The starting design is a 77-residue minibinder with four helices, set against a DUF5333 domain-containing protein from Paracoccaceae.

Target: MKTLKTALAATALALATPATAQEVSQDEVNATLGADPQLWAGLFQLAMAWDIDNNCDSIEPRRIAATSYIFGLYNQARAYGYSRRQIRAFQTADSTEARLRDEVGAYYEANGVVEGNAETYCALGRAEMAAGSPAGQLMRTR

Starting binder: PPFPPFSLYYIFYFFFNVGGNADDPDDEEIFEALLDGEMTPEQQEELQRLAESEDDESEESEEEFEQLLEEIAESAQ

This is the structural model for those sequences.
Amino acid sequence: MKTLKTALAATALALATPATAQEVSQDEVNATLGADPQLWAGLFQLAMAWDIDNNCDSIEPRRIAATSYIFGLYNQARAYGYSRRQIRAFQTADSTEARLRDEVGAYYEANGVVEGNAETYCALGRAEMAAGSPAGQLMRTR
Amino acid sequence: PPFPPFSLYYIFYFFFNVGGNADDPDDEEIFEALLDGEMTPEQQEELQRLAESEDDESEESEEEFEQLLEEIAESAQ
């Protein structure tokens, strides 16, 4: 049904371009990374999986799979030529956090998750696992 | 433990499960070294292999995972 895609076999070896980080503002870095649809979708999936794991006692994280997924996303961000510092600043930015909160919250509303009701989180987690979504591949039943 | 909502730093920290103790300052340094580490293609393949066998919950897989994370973190030093 589903494979952990090898998007990881990524076009790894970008042609040797000089890093352009010196003349790019952090606002521009954040805008570029935040506009990458694959990178952003991955961050969304991680945030949702994390939140479901925190709110549902019958679901636990696939820690090793999630670590592999995180490094894959990090490598995608590095392919832009940005420094580790620039990427870290994006990942810790208040705007990144606020956007993730808003988008996961909207997804929860659309899918019947009710704050304070653990079973609604568990139901979503099971649906994601059944669908084989990226978030579902980061979870397992306990 | 309560984490700030949707902070990618704490989300990554949660999934890496490095140290597991928020009160230990060495755990934060290890975590940050891990993020600064560079994974070789061989290490990427090993991590993927471990992820594929994760459902077996073998003690060997867990030990290999922790050892791999240490290797990556050491490469940043």

The binder's F6 and first helix lay hydrophobic side chains across target L43, L46, W50, I70 and L100. Its third helix covers target I64, while acidic binder residues meet target R62, R63, R84, R88 and R140. All structures and outcomes here are computed, and none is measured. Mutations are always in the binder, and each mutant is compared with the incumbent, the best design so far.

## Mutant 1

F14->R replaces a ring lying against target W50, D53 and P61, and L50->F enlarges a side chain touching target I64. The mutant ranks far lower. The model cannot place it reliably, so contacts offer no explanation, though charge at a hydrophobic site and crowding are both plausible.

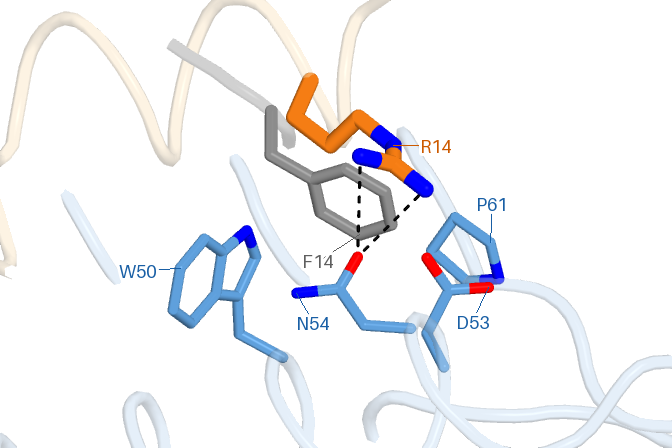
F14->R near target W50, D53 and P61, with the old side chain gray, the new one orange and target residues blue. Only one of the repeated predictions is pictured each time, with dashes for its possible hydrogen bonds; only those that persist from model to model count as bonds in the text.

## Mutant 2

L47->F changes a leucine resting on target T67 and S68, while E57->F removes a salt bridge to target R140. By the model, binding becomes far less likely. No dependable pose emerges, and either ring could be responsible.

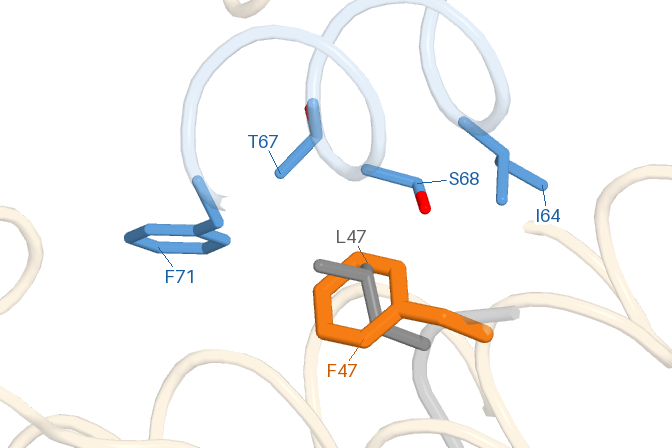
L47->F beside target I64, T67, S68 and F71.

## Mutant 3

F15->Y adds a hydroxyl to a ring nestled among target L46, A49, W50, P61, A66 and I70. D36->S removes a salt bridge to target R88. This mutant ranks higher and becomes the incumbent. Y15 keeps most of the packing and hydrogen-bonds to the backbone of target W50, while its own backbone bonds to target R63. S36 retains a backbone bond to target R84. Satisfying the hydroxyl within a hydrophobic site may explain the gain, though neither mutation is tested alone.

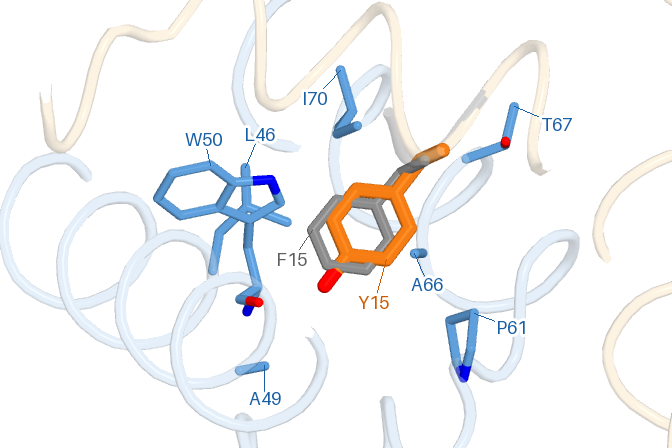
F15->Y among target L46, W50, P61, A66 and I70.

## Mutant 4

A51->V enlarges a side chain against target I64 and A65. E57->K reverses a charge that pairs with target R140 but sits near target E60. The model finds binding more likely, and both mutations carry forward. V51 keeps the same neighbors, perhaps filling the space better. K57 bridges to target E60 and now shares its charge with nearby R140, so one attraction and repulsion are traded for another.

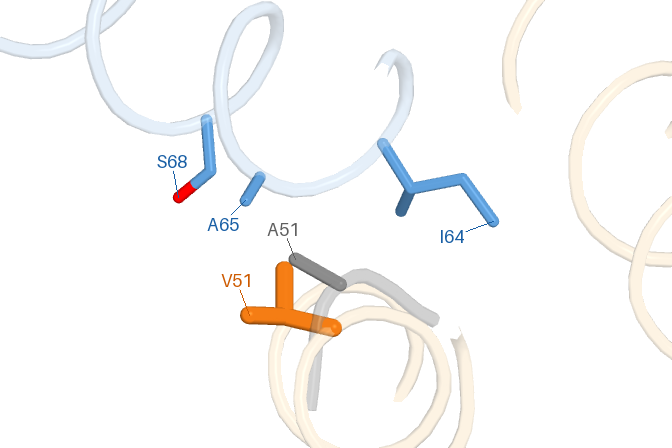
A51->V beside target I64, A65 and S68.

## Mutant 5

Y9->L removes a ring touching target R88, Q91 and T92, and E38->Q neutralizes a residue with no lasting contact in the incumbent. The pair ranks lower. L9 reaches only target R88, and binder L8 loses a backbone hydrogen bond to target Q91. Leucine may be too small to span this polar patch.

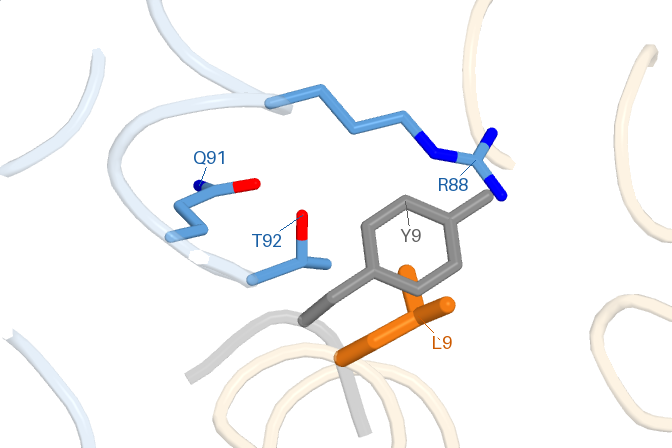
Y9->L near target R88, Q91 and T92.

## Mutant 6

P2->N and F3->L alter tail residues that make no persistent contact with the target. Binding is less likely, by the model. The replacements also stay clear of the target, leaving the drop unexplained.

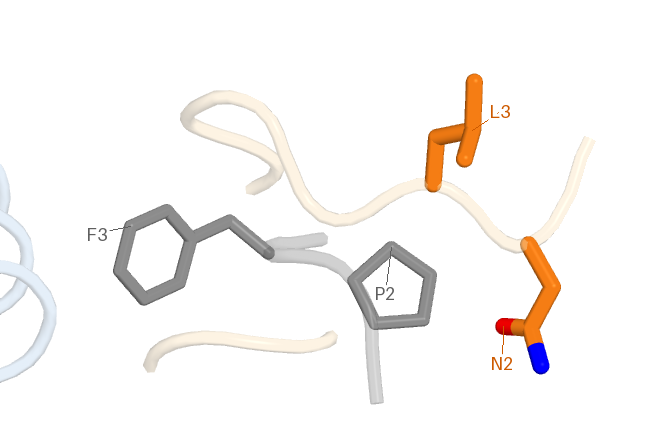
P2->N and F3->L, with the old binder laid onto the new pose and no target residue close enough to draw.

## Mutant 7

F3->L returns, joined by F16->M, at a ring against target T67, I70 and F71, and E32->D, at a salt bridge to target R88. The mutant ranks higher, and all three mutations enter the incumbent. M16 keeps those packing partners, while the backbone bond to target R63 passes from binder position 16 to N17. D32 keeps its bridge and settles against target R84 and R88; L3 remains out of contact. Flexible methionine and shorter aspartate may allow a closer fit, but the credit cannot be divided.

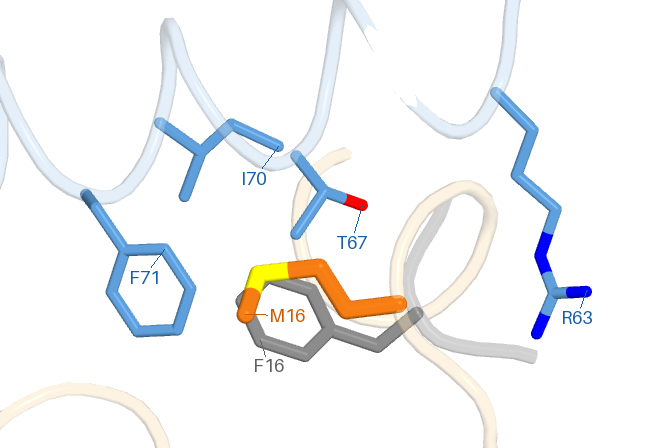
F16->M beside target R63, T67, I70 and F71.

## Mutant 8

L8->N changes a leucine among target L43, Q91, T96 and L100. F12->H changes a ring against target L43, L46 and I70, and K57->Q removes the bridge to target E60. This combination ranks far lower. The pose shifts, and N8, H12 and Q57 merely graze the target. Polar side chains probably cannot hold the first helix on this hydrophobic surface.

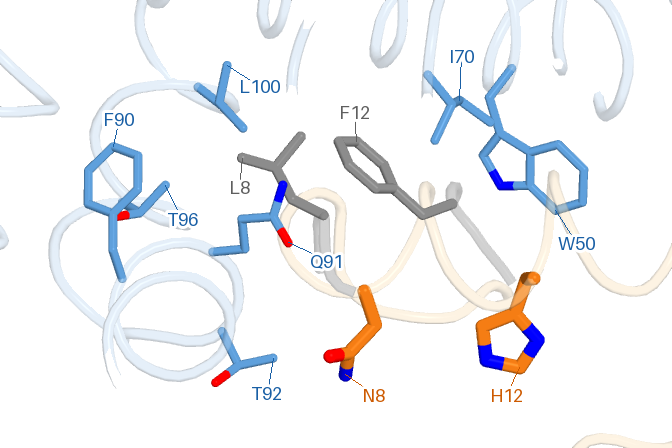
L8->N and F12->H near target W50, I70, Q91, T92 and L100.

## Mutant 9

F6->I removes a ring contacting target A47, D51, L100, R101 and V104. L8->M alters the leucine by target L43 and L100, and E29->D shortens an acid skimming target R84 and R88. The model rates binding far less likely. I6 loses target D51, M8 loses target L43, T96 and the Q91 backbone bond, and D29 falls out of reach. Since positions 6 and 8 stay hydrophobic, shape probably matters too.

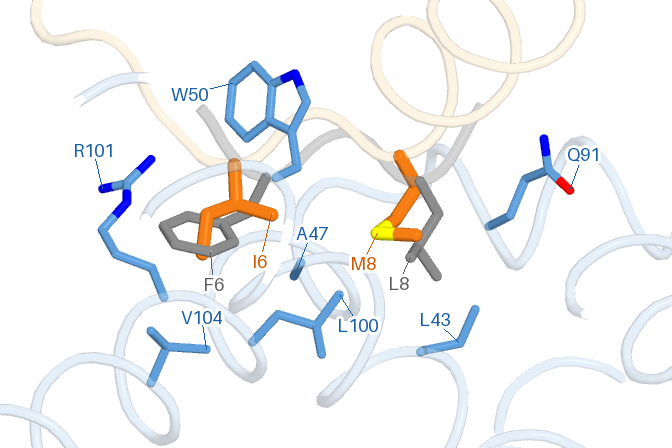
F6->I and L8->M among target L43, A47, Q91, L100, R101 and V104.

## Mutant 10

F12->M replaces the ring against target L43, L46 and I70, alongside E38->Q at a position without regular contact. The ranking is about level, and the incumbent stays. M12 keeps target L46 and I70, while Q38 meets target R78. Methionine seems an adequate substitute for the ring.

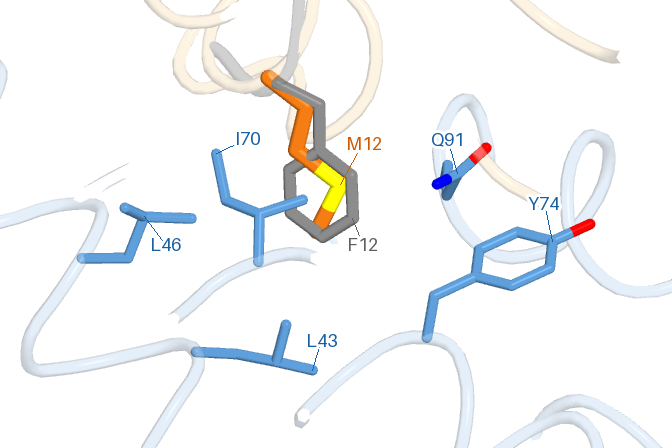
F12->M near target L43, L46 and I70.

## Mutant 11

Y9->L again removes the ring along target R88, Q91 and T92, now with G37->V in a loop, at a residue clear of the target. The mutant ranks lower. L9 holds only target T92, V37 adds no contact, and binder L8 again loses its backbone bond. The repeat points toward the missing tyrosine, although valine could also strain the loop.

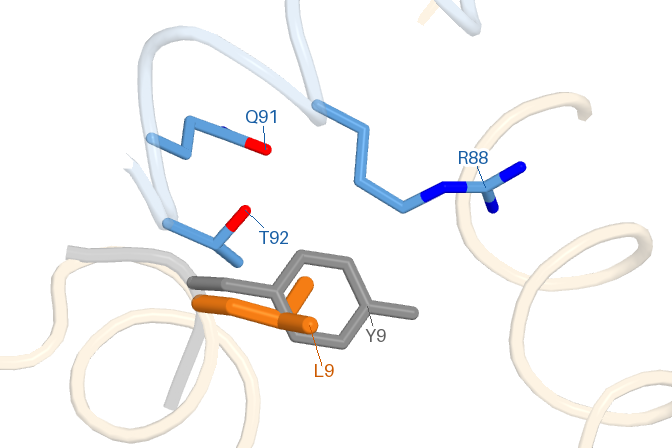
Y9->L beside target R88, Q91 and T92.

## Mutant 12

F6->K puts a charge in place of the ring by target L100, R101 and V104, and Y9->L replaces the ring by target R88, Q91 and T92. Predicted binding becomes far less likely. K6 only brushes target E97, and L9 keeps just target T92. The drop exceeds those of the other Y9->L mutants, suggesting that vacating the F6 site is costly.

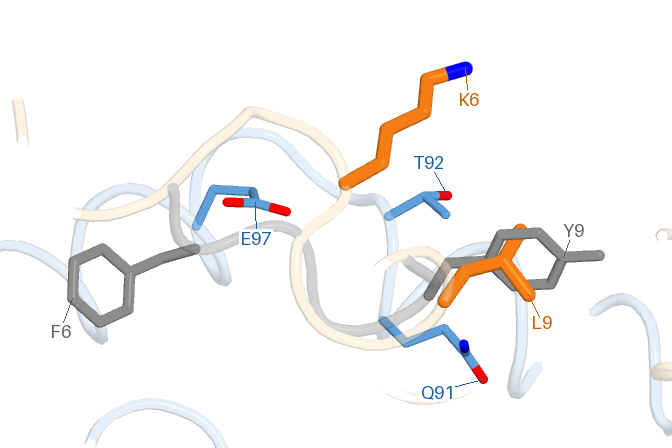
F6->K and Y9->L near target Q91, T92 and E97, with the old binder laid onto the new pose.

## Mutant 13

P1->N and P2->N replace prolines that do not engage the target. The mutant ranks about even with the incumbent and is not kept. Neither asparagine finds a partner, as might be expected of a free chain end.

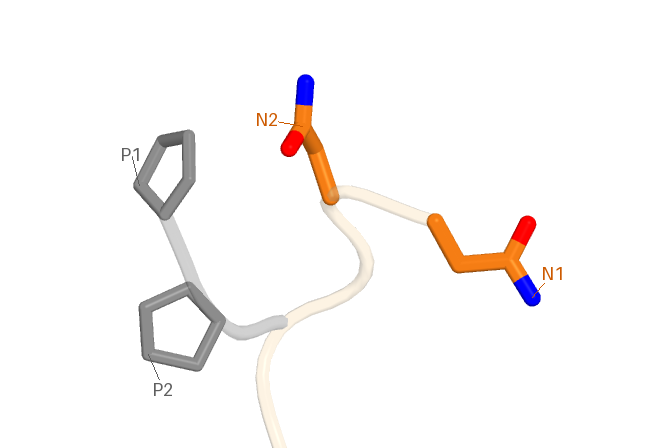
P1->N and P2->N, with the old binder laid onto the new pose and no target residue near enough to show.

## Mutant 14

F12->V shrinks the side chain against target L43, L46 and I70, and D55->E lengthens an acid bridging target R62 and R140. Together they rank far lower. V12 reaches only target I70, and E55 touches target R62 but forms neither salt bridge. Valine may be too short, or glutamate too long, despite the conserved charge.

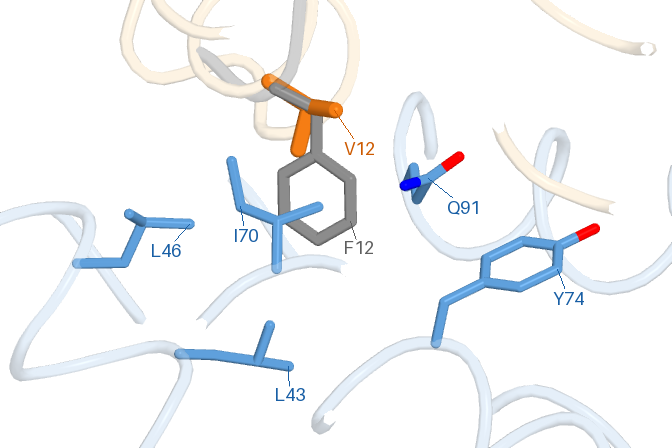
F12->V near target L43, L46 and I70.

## Mutant 15

P1->N changes the free terminus, and P4->E replaces a proline that grazes target E97. By the model, binding is about as likely as before, so the incumbent stands. N1 stays free and E4 just skims target W50, suggesting that these positions contribute little.

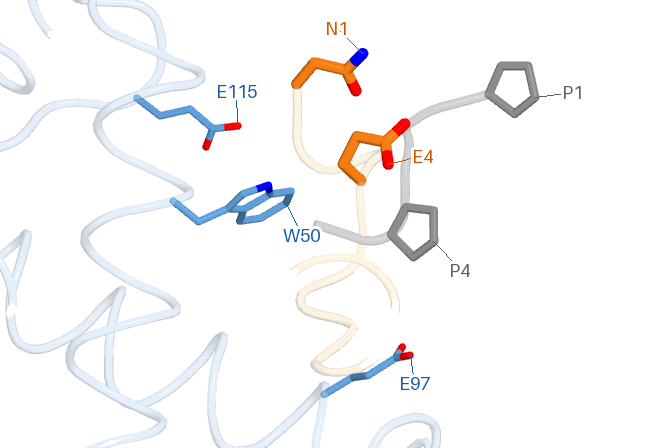
P1->N and P4->E, with target W50, E97 and E115.

## Mutant 16

D32->L removes a salt bridge to target R88. E54->R reverses an acid that hydrogen-bonds to the backbone of target R63, I64 and A65. The result ranks far lower. L32 only leans on target R88, while R54 loses the hydrogen bonds and sits near the positive target R62. Glutamate probably caps the exposed backbone NH groups at the start of this target helix, which arginine cannot do.

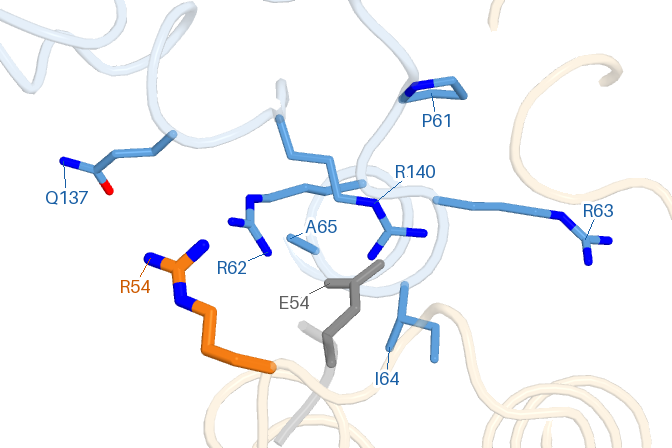
E54->R beside target R62, R63, I64, A65 and R140.

## Mutant 17

F12->L replaces the ring against target L43, L46 and I70, and V51->E adds charge beside target I64 and A65. The ranking scarcely moves, and the incumbent remains. L12 touches target I70 and Q91, while E51 gives up target I64 but hydrogen-bonds to target S68. New contacts may offset those lost.

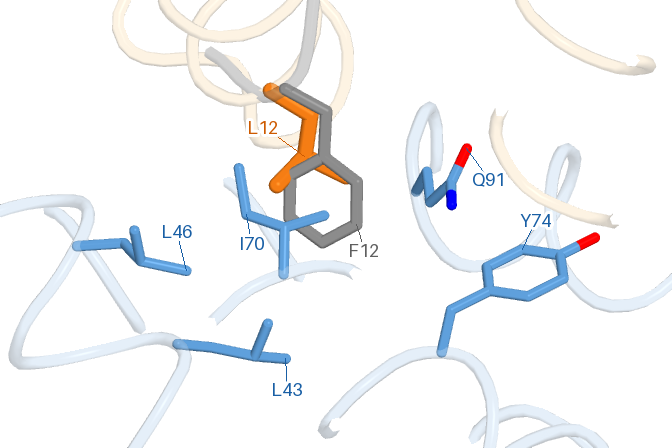
F12->L among target L43, L46, I70 and Q91.

## The final design

The best design is mutant 7, carrying F3->L, F15->Y, F16->M, E32->D, D36->S, A51->V and E57->K. It ranks far higher than the start, with a confidently predicted interface.

Final binder: PPLPPFSLYYIFYFYMNVGGNADDPDDEEIFDALLSGEMTPEQQEELQRLVESEDDKSEESEEEFEQLLEEIAESAQ

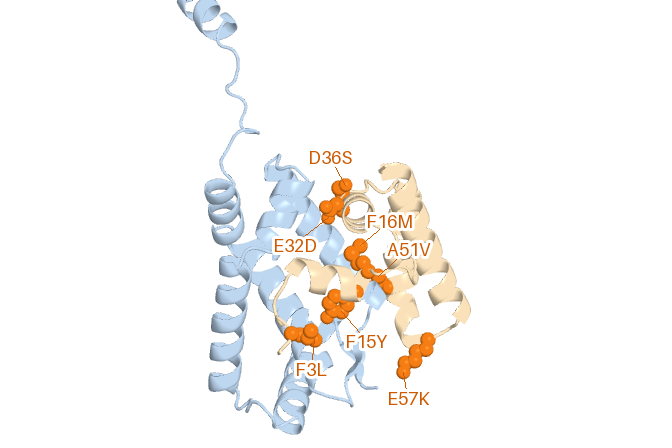
The final complex, with the target pale blue, the binder pale orange and side chains that differ from the start as orange spheres.

## What the target wants

Every mutant combines mutations, so preferences at single positions are inferences. The predictions favor a hydrophobic first helix and preceding loop over target L43, L46, W50, I70 and L100. That means binder F6, L8, I11 and F14, with tyrosine at 15 to bond to the target backbone and methionine at 16. Position 12 appears to accept phenylalanine, methionine or leucine, while position 9 favors tyrosine over leucine.

Around this core, the predictions favor well-placed acids: binder E54 at the backbone of target R63 to A65, D55 at target R62 and R140, and D32 at target R88. Binder K57 can pair with target E60, and position 51 and the first few residues look more forgiving.

The changes to avoid, by the model, are polar or charged replacements at binder positions 6, 8, 12 and 14, valine at 12, and positive charge at 54. Added rings at 47, 50 or 57 are also suspect, as are even conservative swaps at 6, 8 and 55.